# Side-chain swaps in an antibody Fv against a DUF4404 protein

The target is a bacterial DUF4404 domain-containing protein, or possibly one domain of it.

Target sequence: MIQNTIEKIEERLKKAESLTEENKAELINLLSTLKAEIIELSNTHSEHAESITGFTELSAREATRKEKNPELMKLSLEGLAASVEGFETSHPTLVGVVNRICTALSNLGI

Starting Fv, with VH and VL each numbered sequentially: VH: EVQLQQSGPELVKPGASVKVSCKASGYTFTDYDIYWVKQNHGESLEWIAYIDPTIDKTFYNQKFQGKATVTLDKSSSTAFMHLNSLTSEDSAVYYCARDLDYDGFWGQGTLVTVSA VL: QAVVTQESALTTSPGETVTLTCRSSTGPITPGGLTNWVQEKPDHLFSGLIGVLNLRFPGVPARFSGSLTGDKAVLTITGAQTEDEAIYFCALGEGHIVVFGGGTKLTVL

Computed backbone of the complex, before any changes:
């Protein structure tokens, strides 16, 4: 479920015409780290793992869409950042990679 | 001006196949998923599948695996749903809908009647 | 597979606030996942109302709002009007799977 969704996001980014090869490579590396962190998180915090995955997919879809929806883009990135609140001490790598994904997608979408 | 125009009603015999079309206009076709929904006897709704035109992936309700096949023709901005081996239980109105996450545009429905 | 449960019928009066609920059998609804509300009026006229992140679709009256409360998605009609008499379906998603509720018939008297 989570792994399938992350793979879907990776394929979407690879096919996105609005992304440079540098942006694609950066995001795919970040998604690889995120996948590992979310799989581990899902063993103890499955609802959070699903929420992080959902907001990541939503954010990636909105950042790569040709017809932009700025309100939805803003809300999806805010949701992604919020989804890791409280994990700063226990899962610092997860929080770090999510914040980097948020920044990278924000620079593309708006 | 967003429109989803579906093909007309079908009257077919058991064992036949049918292909329902859904022609989209008024937007960038590849920005949005297309969902297919069955309405049973004018009451309940069942999700059949959706197709993501960006990655060319289709996701099926397991109940409709082997029954329905969903495809796209991007050049004509048209989605298709093929139903095979029809029985009376397949008699329903079938809808296409644009991306349920993002807006509320539905096709007008296609009545499929399976009768001996 | 998840079952999505809605009230079968509700009755309200013009000007009243009414809430419709949508509950997944598998527990809490995932923020960021699909949450869709659709209105069916006579002659199979389907119109979307609320989508992901409870965003109201363009052209939908402001009296319609969506929210998530614990394990429920909620559609609120603030100041119901007689034209709001309809059947309301929700759809919930988990991963790639989408499940519709049974629909709520709203009567406005």
């Amino acid at each position: 479920m989570i792994q399938n969704t992350i793979e879907k996001i990776e394929e979407r980014l690879k096919k996105a015409e609005s992304l440079t090869e540098e942006n694609k490579a950066e995001l795919i590396n970040l998604l690889s780290t995120l996948k590992a962190e979310i799989i581990e998180l899902s063993n103890t915090h499955s609802e959070h793992a699903e929420s992080i995955t959902g907001f990541t997919e939503l954010s990636a879809r909105e950042a790569t869409r040709k017809e932009k929806n700025p309100e939805l883009m803003k809300l999806s990135l805010e949701g992604l950042a919020a989804s890791v609140e409280g994990f700063e001490t226990s899962h610092p790598t997860l929080v770090g990679v999510v914040n980097r994904i948020c920044t990278a997608l924000s620079n593309l979408g708006i | 001006e967003v429109q989803l125009q579906q093909s007309g009603p079908e009257l077919v015999k058991p064992g036949a196949s049918v292909k329902v079309s859904c022609k989209a206009s008024g937007y960038t076709f590849t920005d949005y998923d297309i969902y297919w929904v069955k309405q049973n006897h004018g009451e309940s709704l069942e999700w059949i599948a959706y197709i993501d035109p960006t990655i060319d992936k289709t996701f099926y309700n397991q109940k409709f695996q082997g029954k329905a096949t969903v495809t796209l023709d991007k050049s004509s901005s048209t989605a298709f749903m093929h139903l095979n081996s029809l029985t009376s239980e397949d008699s329903a109105v079938y809808y296409c809908a644009r991306d349920l996450d993002y807006d509320g545009f539905w096709g007008q429905g296609t009545l499929v009647t399976v009768s001996a | 597979q998840a079952v999505v449960t809605q009230e079968s019928a509700l009755t309200t009066s013009p000007g009243e606030t009414v809430t419709l609920t949508c509950r997944s059998s598998t527990g809490p609804i995932t923020p960021g996942g699909l949450t869709n509300w659709v209105q069916e009026k006579p002659d199979h006229l389907f119109s979307g109302l609320i989508g992901v992140l409870n965003l109201r679709f363009p052209g939908v009256p402001a009296r319609f709002s969506g929210s998530l409360t614990g394990d429920k998605a909620v559609l609120t009609i603030t100041g119901a009007q007689t034209e709001d008499e309809a059947i309301y379906f929700c759809a919930l998603g988990e991963g790639h799977i989408v499940v519709f509720g049974g629909g709520t018939k709203l009567t406005v008297l």

All structures and binding outcomes here are computed predictions, not measurements.

## VH Y32F, D33A and Y102F with VL P31I

The starting Fv is our first template. VH Y32 grazes the target's R65 and E67, VH D33 forms a salt bridge with R61, and VH Y102 lies against L58, R61, R65 and L72. VL P31 rests on the target's F55.

What this variant does to predicted binding is reduce it sharply. The model cannot place the Fv reliably, so there are no new contacts to read. Removing a charge and two hydroxyls while replacing a rigid proline could hurt in several ways, and no single swap can be blamed. The template stays.

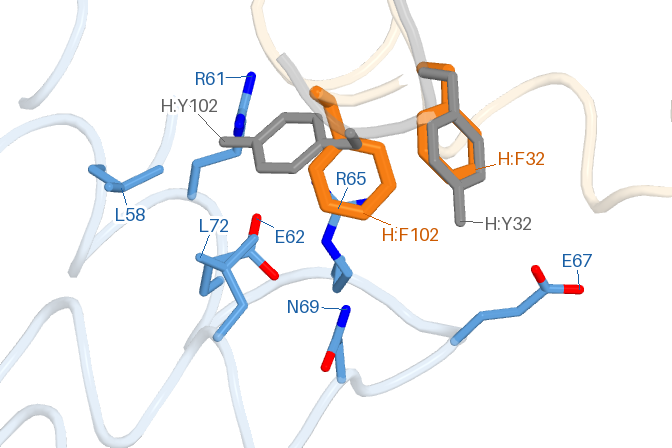
VH Y102F and Y32F near the target's L58, R61, R65, E67 and L72, with old side chains gray, new ones orange and target residues blue. Only one of the repeated predictions is pictured each time, with dashes for its possible hydrogen bonds; the text follows the consensus of the predictions, so the two can differ.

## VH D101Y

VH D101 forms a salt bridge with the target's R61, as do VH D33 and D99.

The binding call from the model is an improvement over the template. The tyrosine finds no lasting partner, but VH D99 gains a salt bridge to the target's R65, while VH F59 and VL T30 lose contacts. Perhaps the acids around R61 are more than it needs, and removing one lets D99 settle more favorably. D101Y is carried forward.

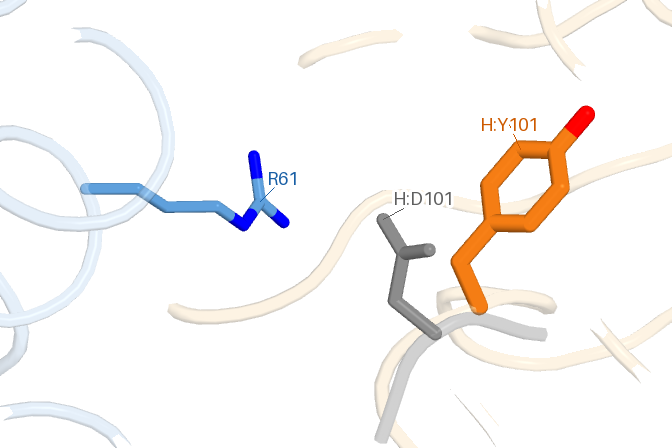
VH D101Y beside the target's R61.

## VH T28Y and D31E with VL P31Q and G32F

VH T28 brushes the target's K66 and E67, and VH D31 hydrogen-bonds to R65 and the backbone of K66 and E67. VL P31 touches the target's F55 and makes a backbone hydrogen bond to S51, while VL G32 skims G54, F55 and L58.

As a result of these swaps, predicted affinity is lost. Both new aromatic rings make fuller contact, VH Y28 with K66 and E67, and VL F32 with S51, G54, F55 and L58. However, VL Q31 disengages, VH E31 keeps only part of the hydrogen bonding, and VH D99 loses its bridge to R65. The losses may outweigh the added packing, though the swaps cannot be judged separately. None is kept.

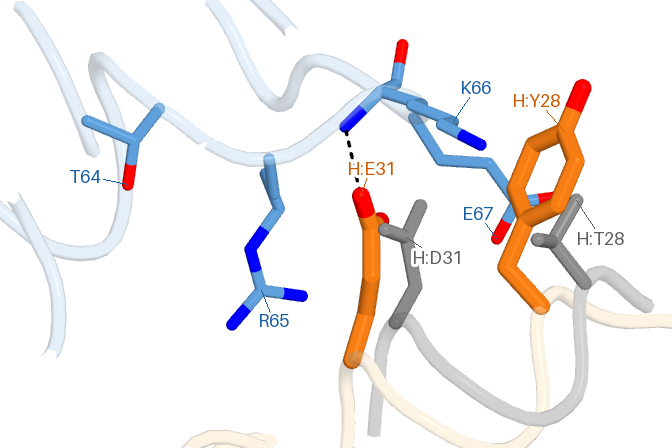
VH D31E and T28Y with the target's T64, R65, K66 and E67.

## VH D56S

In the current template, VH D56 makes only glancing contact with the target's K15.

From what the model says, D56S likely has no effect on binding. The serine does not engage the target. A loose charge pair probably contributes little when water can satisfy both partners nearly as well. The template keeps D56.

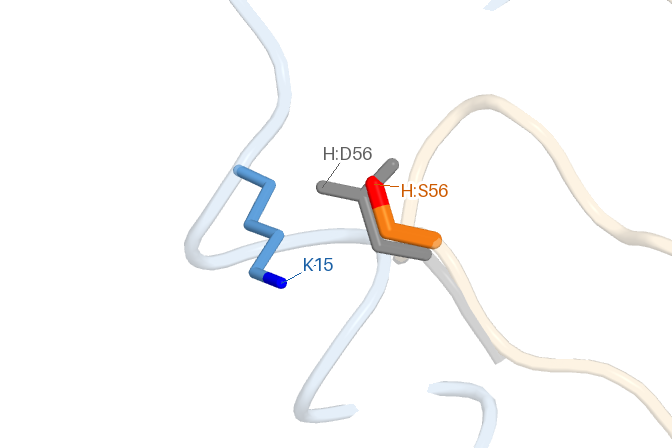
VH D56S beside the target's K15.

## VH D99N

VH D99 forms salt bridges with the target's R61 and R65.

When D99N is introduced into the template, predicted binding is weakened. Asparagine only grazes the arginines, and a new bridge from VH D52 to R61 does not make up for it. Because asparagine is nearly the same size as aspartate, the missing charge is the likely cause. Unlike the acid at VH 101, this one appears to be needed, and it stays.

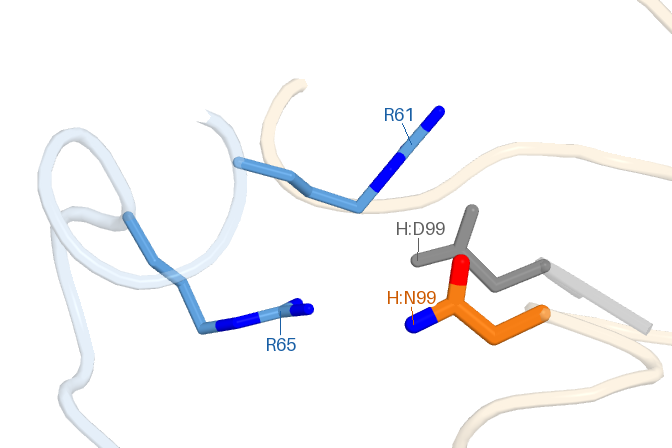
VH D99N with the target's R61 and R65.

## VL V52L

VL V52 sits against the target's L58 and L72, part of a hydrophobic patch.

Relative to the template, V52L weakens the predicted association. Leucine keeps L58 but loses L72, and neighboring VL L53 lets go of L58 and S76. A longer side chain that branches farther from the backbone seems to disturb a snug fit. Valine is retained.

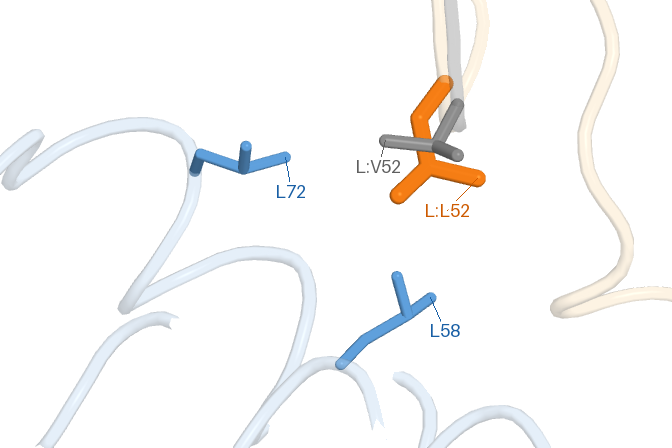
VL V52L with the target's L58 and L72.

## VH Y102R with VL T35L, E94L and G95L

VH Y102 contacts the target's L58, R61 and L72, while VL T35 has no regular partner. VL E94 touches the target's M1 and lies near the like-charged E50, and VL G95 just reaches T5.

What this set does to predicted binding is improve it. VH R102 forms a salt bridge with the target's E62 and a hydrogen bond to the E67 backbone, despite lying against the positive R65. VL L94 touches E50 without the charge repulsion, VL L95 covers M1, I2, T5, E50 and T53, and VL L35 stays off the target. Better charge matching and added packing are both plausible reasons, but the credit belongs to the group. All four swaps enter the template.

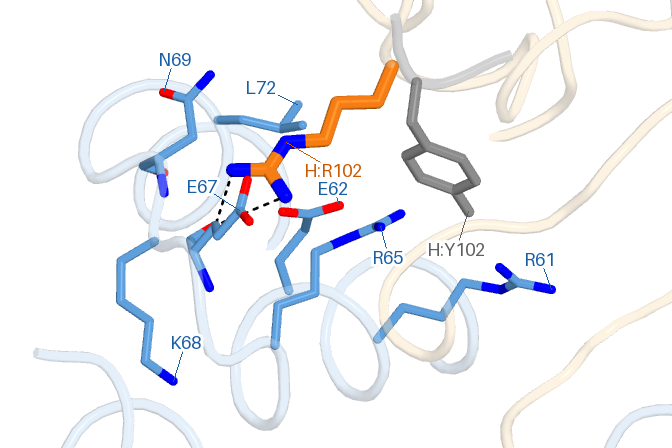
VH Y102R amid the target's R61, E62, R65, E67 and L72.

## VL G32T

VL G32, which has no side chain, barely reaches the target's G54 and F55.

The computed binding call is an improvement over the template. Threonine nestles against both residues, plausibly filling room left by the target's own glycine. Elsewhere, VH Y101 now touches L58 and hydrogen-bonds to E62, and the VH D31 backbone bonds to R61, while VL contacts with S51 and E50 fade. Part of the gain may therefore come from a reseating of the Fv. G32T is carried forward.

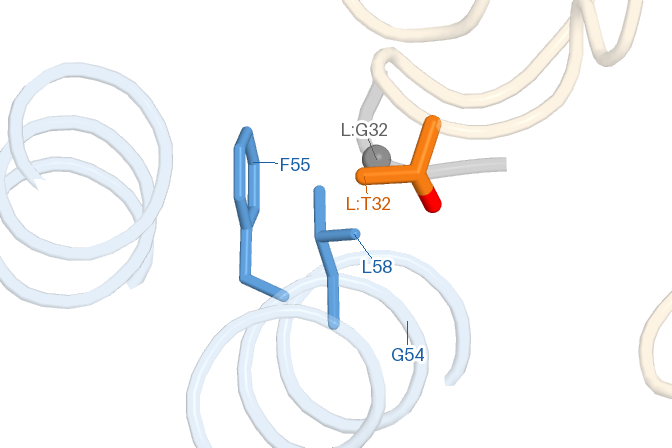
VL G32T with the target's G54, F55 and L58.

## VL L55V

VL L55 leans on the target's E71, L72 and L75.

As a result of L55V, predicted affinity is neither gained nor lost. The shorter valine only brushes those residues, so close packing here seems to add little, perhaps because it lies at the rim of the patch. The template is unchanged.

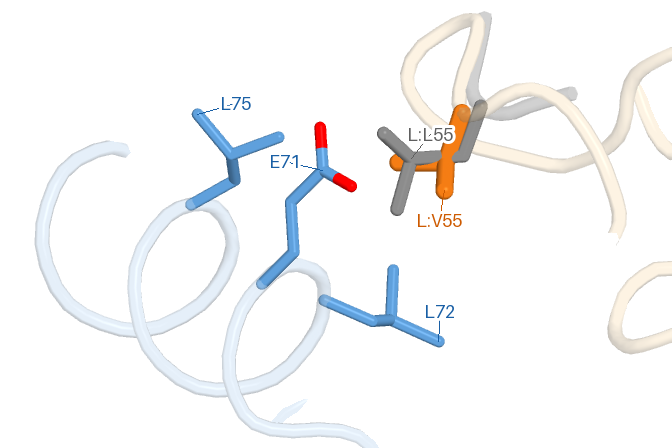
VL L55V with the target's E71, L72 and L75.

## VL V52A

VL V52 still lies against the target's L58 and L72.

From what the model says, V52A likely diminishes binding a great deal. Alanine scarcely reaches either leucine, probably leaving a gap in the hydrophobic contact, and VH D31 loses its backbone bond to R61. With leucine also unfavorable, this position seems to need valine's size and shape, so V52 remains.

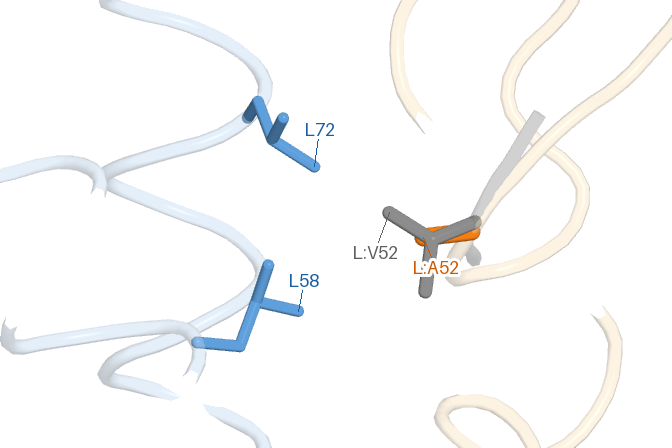
VL V52A with the target's L58 and L72.

## VH D31E

VH D31 bonds through its backbone to the target's R61 and R65, and also hydrogen-bonds to the backbone of K66 and E67. It sits close to the negative charge of E67.

When D31E is introduced alone, predicted binding is left essentially unchanged. Glutamate keeps the bonds to R65 and K66 and gives up those to R61 and E67, but also escapes the repulsion from E67. These effects may cancel. The template keeps D31.

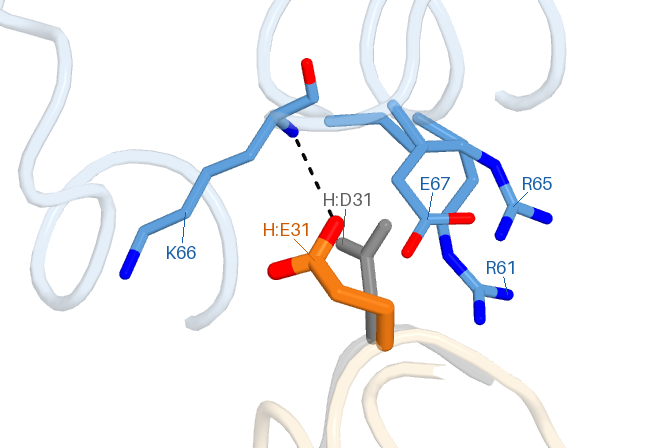
VH D31E with the target's R61, R65, K66 and E67.

## VH D31S and I55S with VL L55I and L95W

VH D31 holds the target's R65 to E67 loop, and VH I55 lies across K8, E11 and R12. VL L55 meets the target's E71, L72 and L75, while VL L95 now touches only M1.

Relative to the template, this variant greatly weakens the predicted association. No trustworthy model of the complex emerges. The two serines could strip hydrogen bonding and packing from separate VH contact sites, but that is conjecture without contacts to inspect. The swaps are discarded.

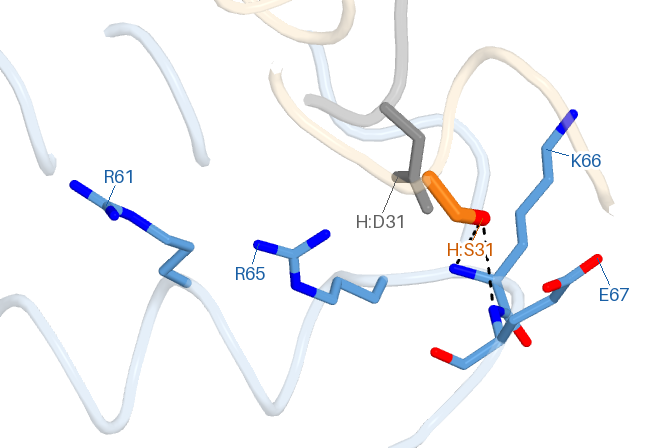
VH D31S with the target's R61, R65, K66 and E67.

## VH R102G

VH R102 pairs with the target's E62, lies along R65 and hydrogen-bonds to the E67 backbone.

What R102G does to predicted binding is reduce it severely. Glycine holds nothing on the target, and other hydrogen bonds disappear too, including VH Y32 to E67 and VH Y101 to E62. Arginine probably both binds and steadies its neighbors, while glycine may loosen the loop. This supports keeping R102, though it does not measure arginine's advantage over the original tyrosine.

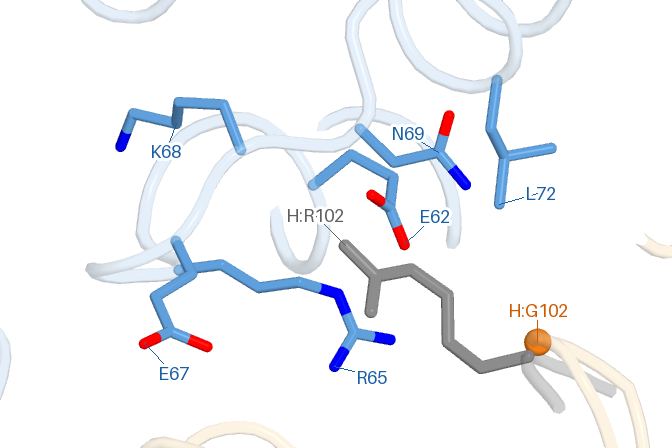
VH R102G amid the target's E62, R65, E67 and L72.

## VL L95W

VL L95 touches the target's M1.

The model's binding call is unchanged relative to the template. Tryptophan spreads over M1, I2, T5, E50 and T53, while VH D31 loses its backbone bond to R61. A wider footprint here evidently brings no net gain, and leucine stays. The result also suggests that L95W alone does not explain the large predicted drop when it accompanied the serine swaps.

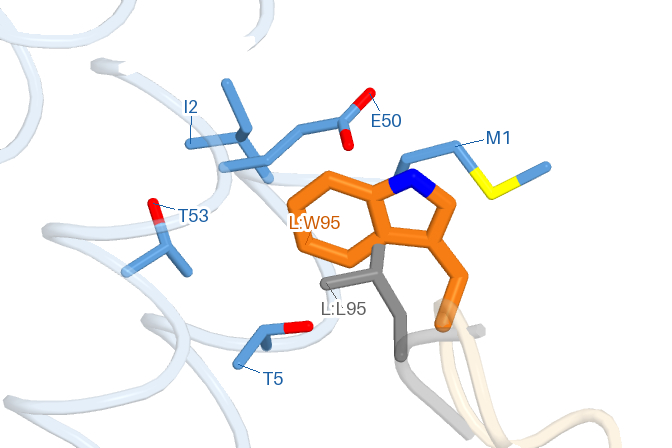
VL L95W with the target's M1, I2, T5, E50 and T53.

## VL L53Y

VL L53 nestles among the target's F55, L58, L72, L75 and S76.

As a result of L53Y, much predicted affinity is lost. Tyrosine keeps only L75, and VH Y101 and R102 lose packing against L58 and E62. The larger, polar-tipped ring probably cannot fit the hollow that leucine fills, and shifts the Fv. Leucine is retained.

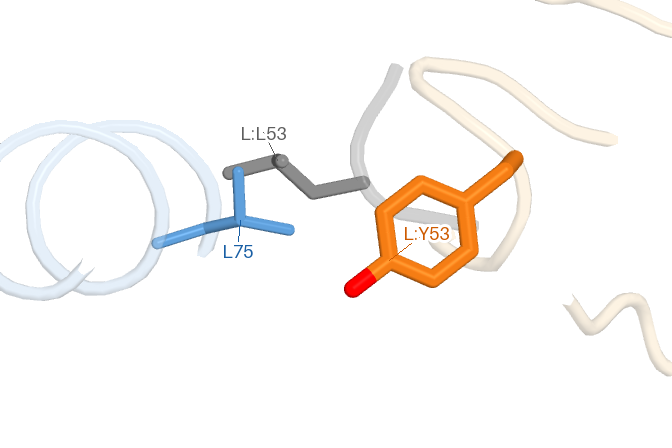
VL L53Y beside the target's L75, with the old binder laid onto the new pose.

## The resulting design

The best design carries VH D101Y and Y102R with VL G32T, T35L, E94L and G95L. It is predicted to bind far better than the starting Fv, and its interface is modelled with confidence.

Its sequence: VH: EVQLQQSGPELVKPGASVKVSCKASGYTFTDYDIYWVKQNHGESLEWIAYIDPTIDKTFYNQKFQGKATVTLDKSSSTAFMHLNSLTSEDSAVYYCARDLYRDGFWGQGTLVTVSA VL: QAVVTQESALTTSPGETVTLTCRSSTGPITPTGLLNWVQEKPDHLFSGLIGVLNLRFPGVPARFSGSLTGDKAVLTITGAQTEDEAIYFCALGLLHIVVFGGGTKLTVL

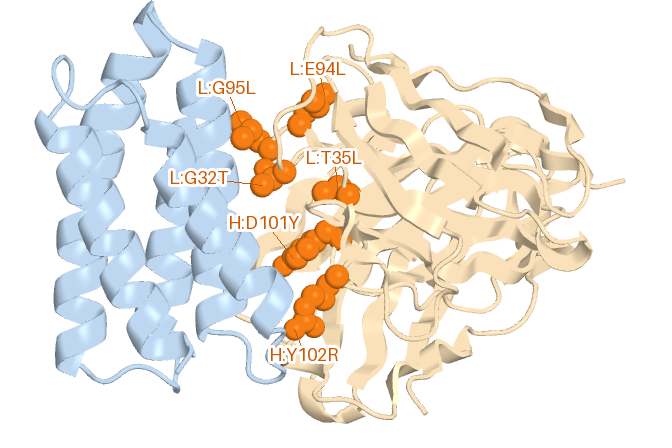
The whole final complex, with the target pale blue, the binder pale orange and side chains that differ from the start as orange spheres.

## What this target wants from a binder

The predictions favor a close aliphatic fit to the target's hydrophobic patch of F55, L58, L72 and L75. That means valine at VL 52, leucine at VL 53 and a small side chain such as threonine at VL 32, over the target's G54 and F55.

Around the target's R61, E62, R65 and E67, they favor a mix of charges: aspartate at VH 99 for R65, arginine at VH 102 for E62, and tyrosine over another acid at VH 101. VH Y50, D52, I55 and F59 meet the target's K8 to R12 stretch, but their individual worth is untested. VH 31, VH 56, VL 55 and VL 95 each tolerate the single swap tried.

The changes to avoid, by these predictions, are shrinking or lengthening VL V52, putting a bulky ring at VL 53, neutralizing VH D99 and removing the side chain at VH 102.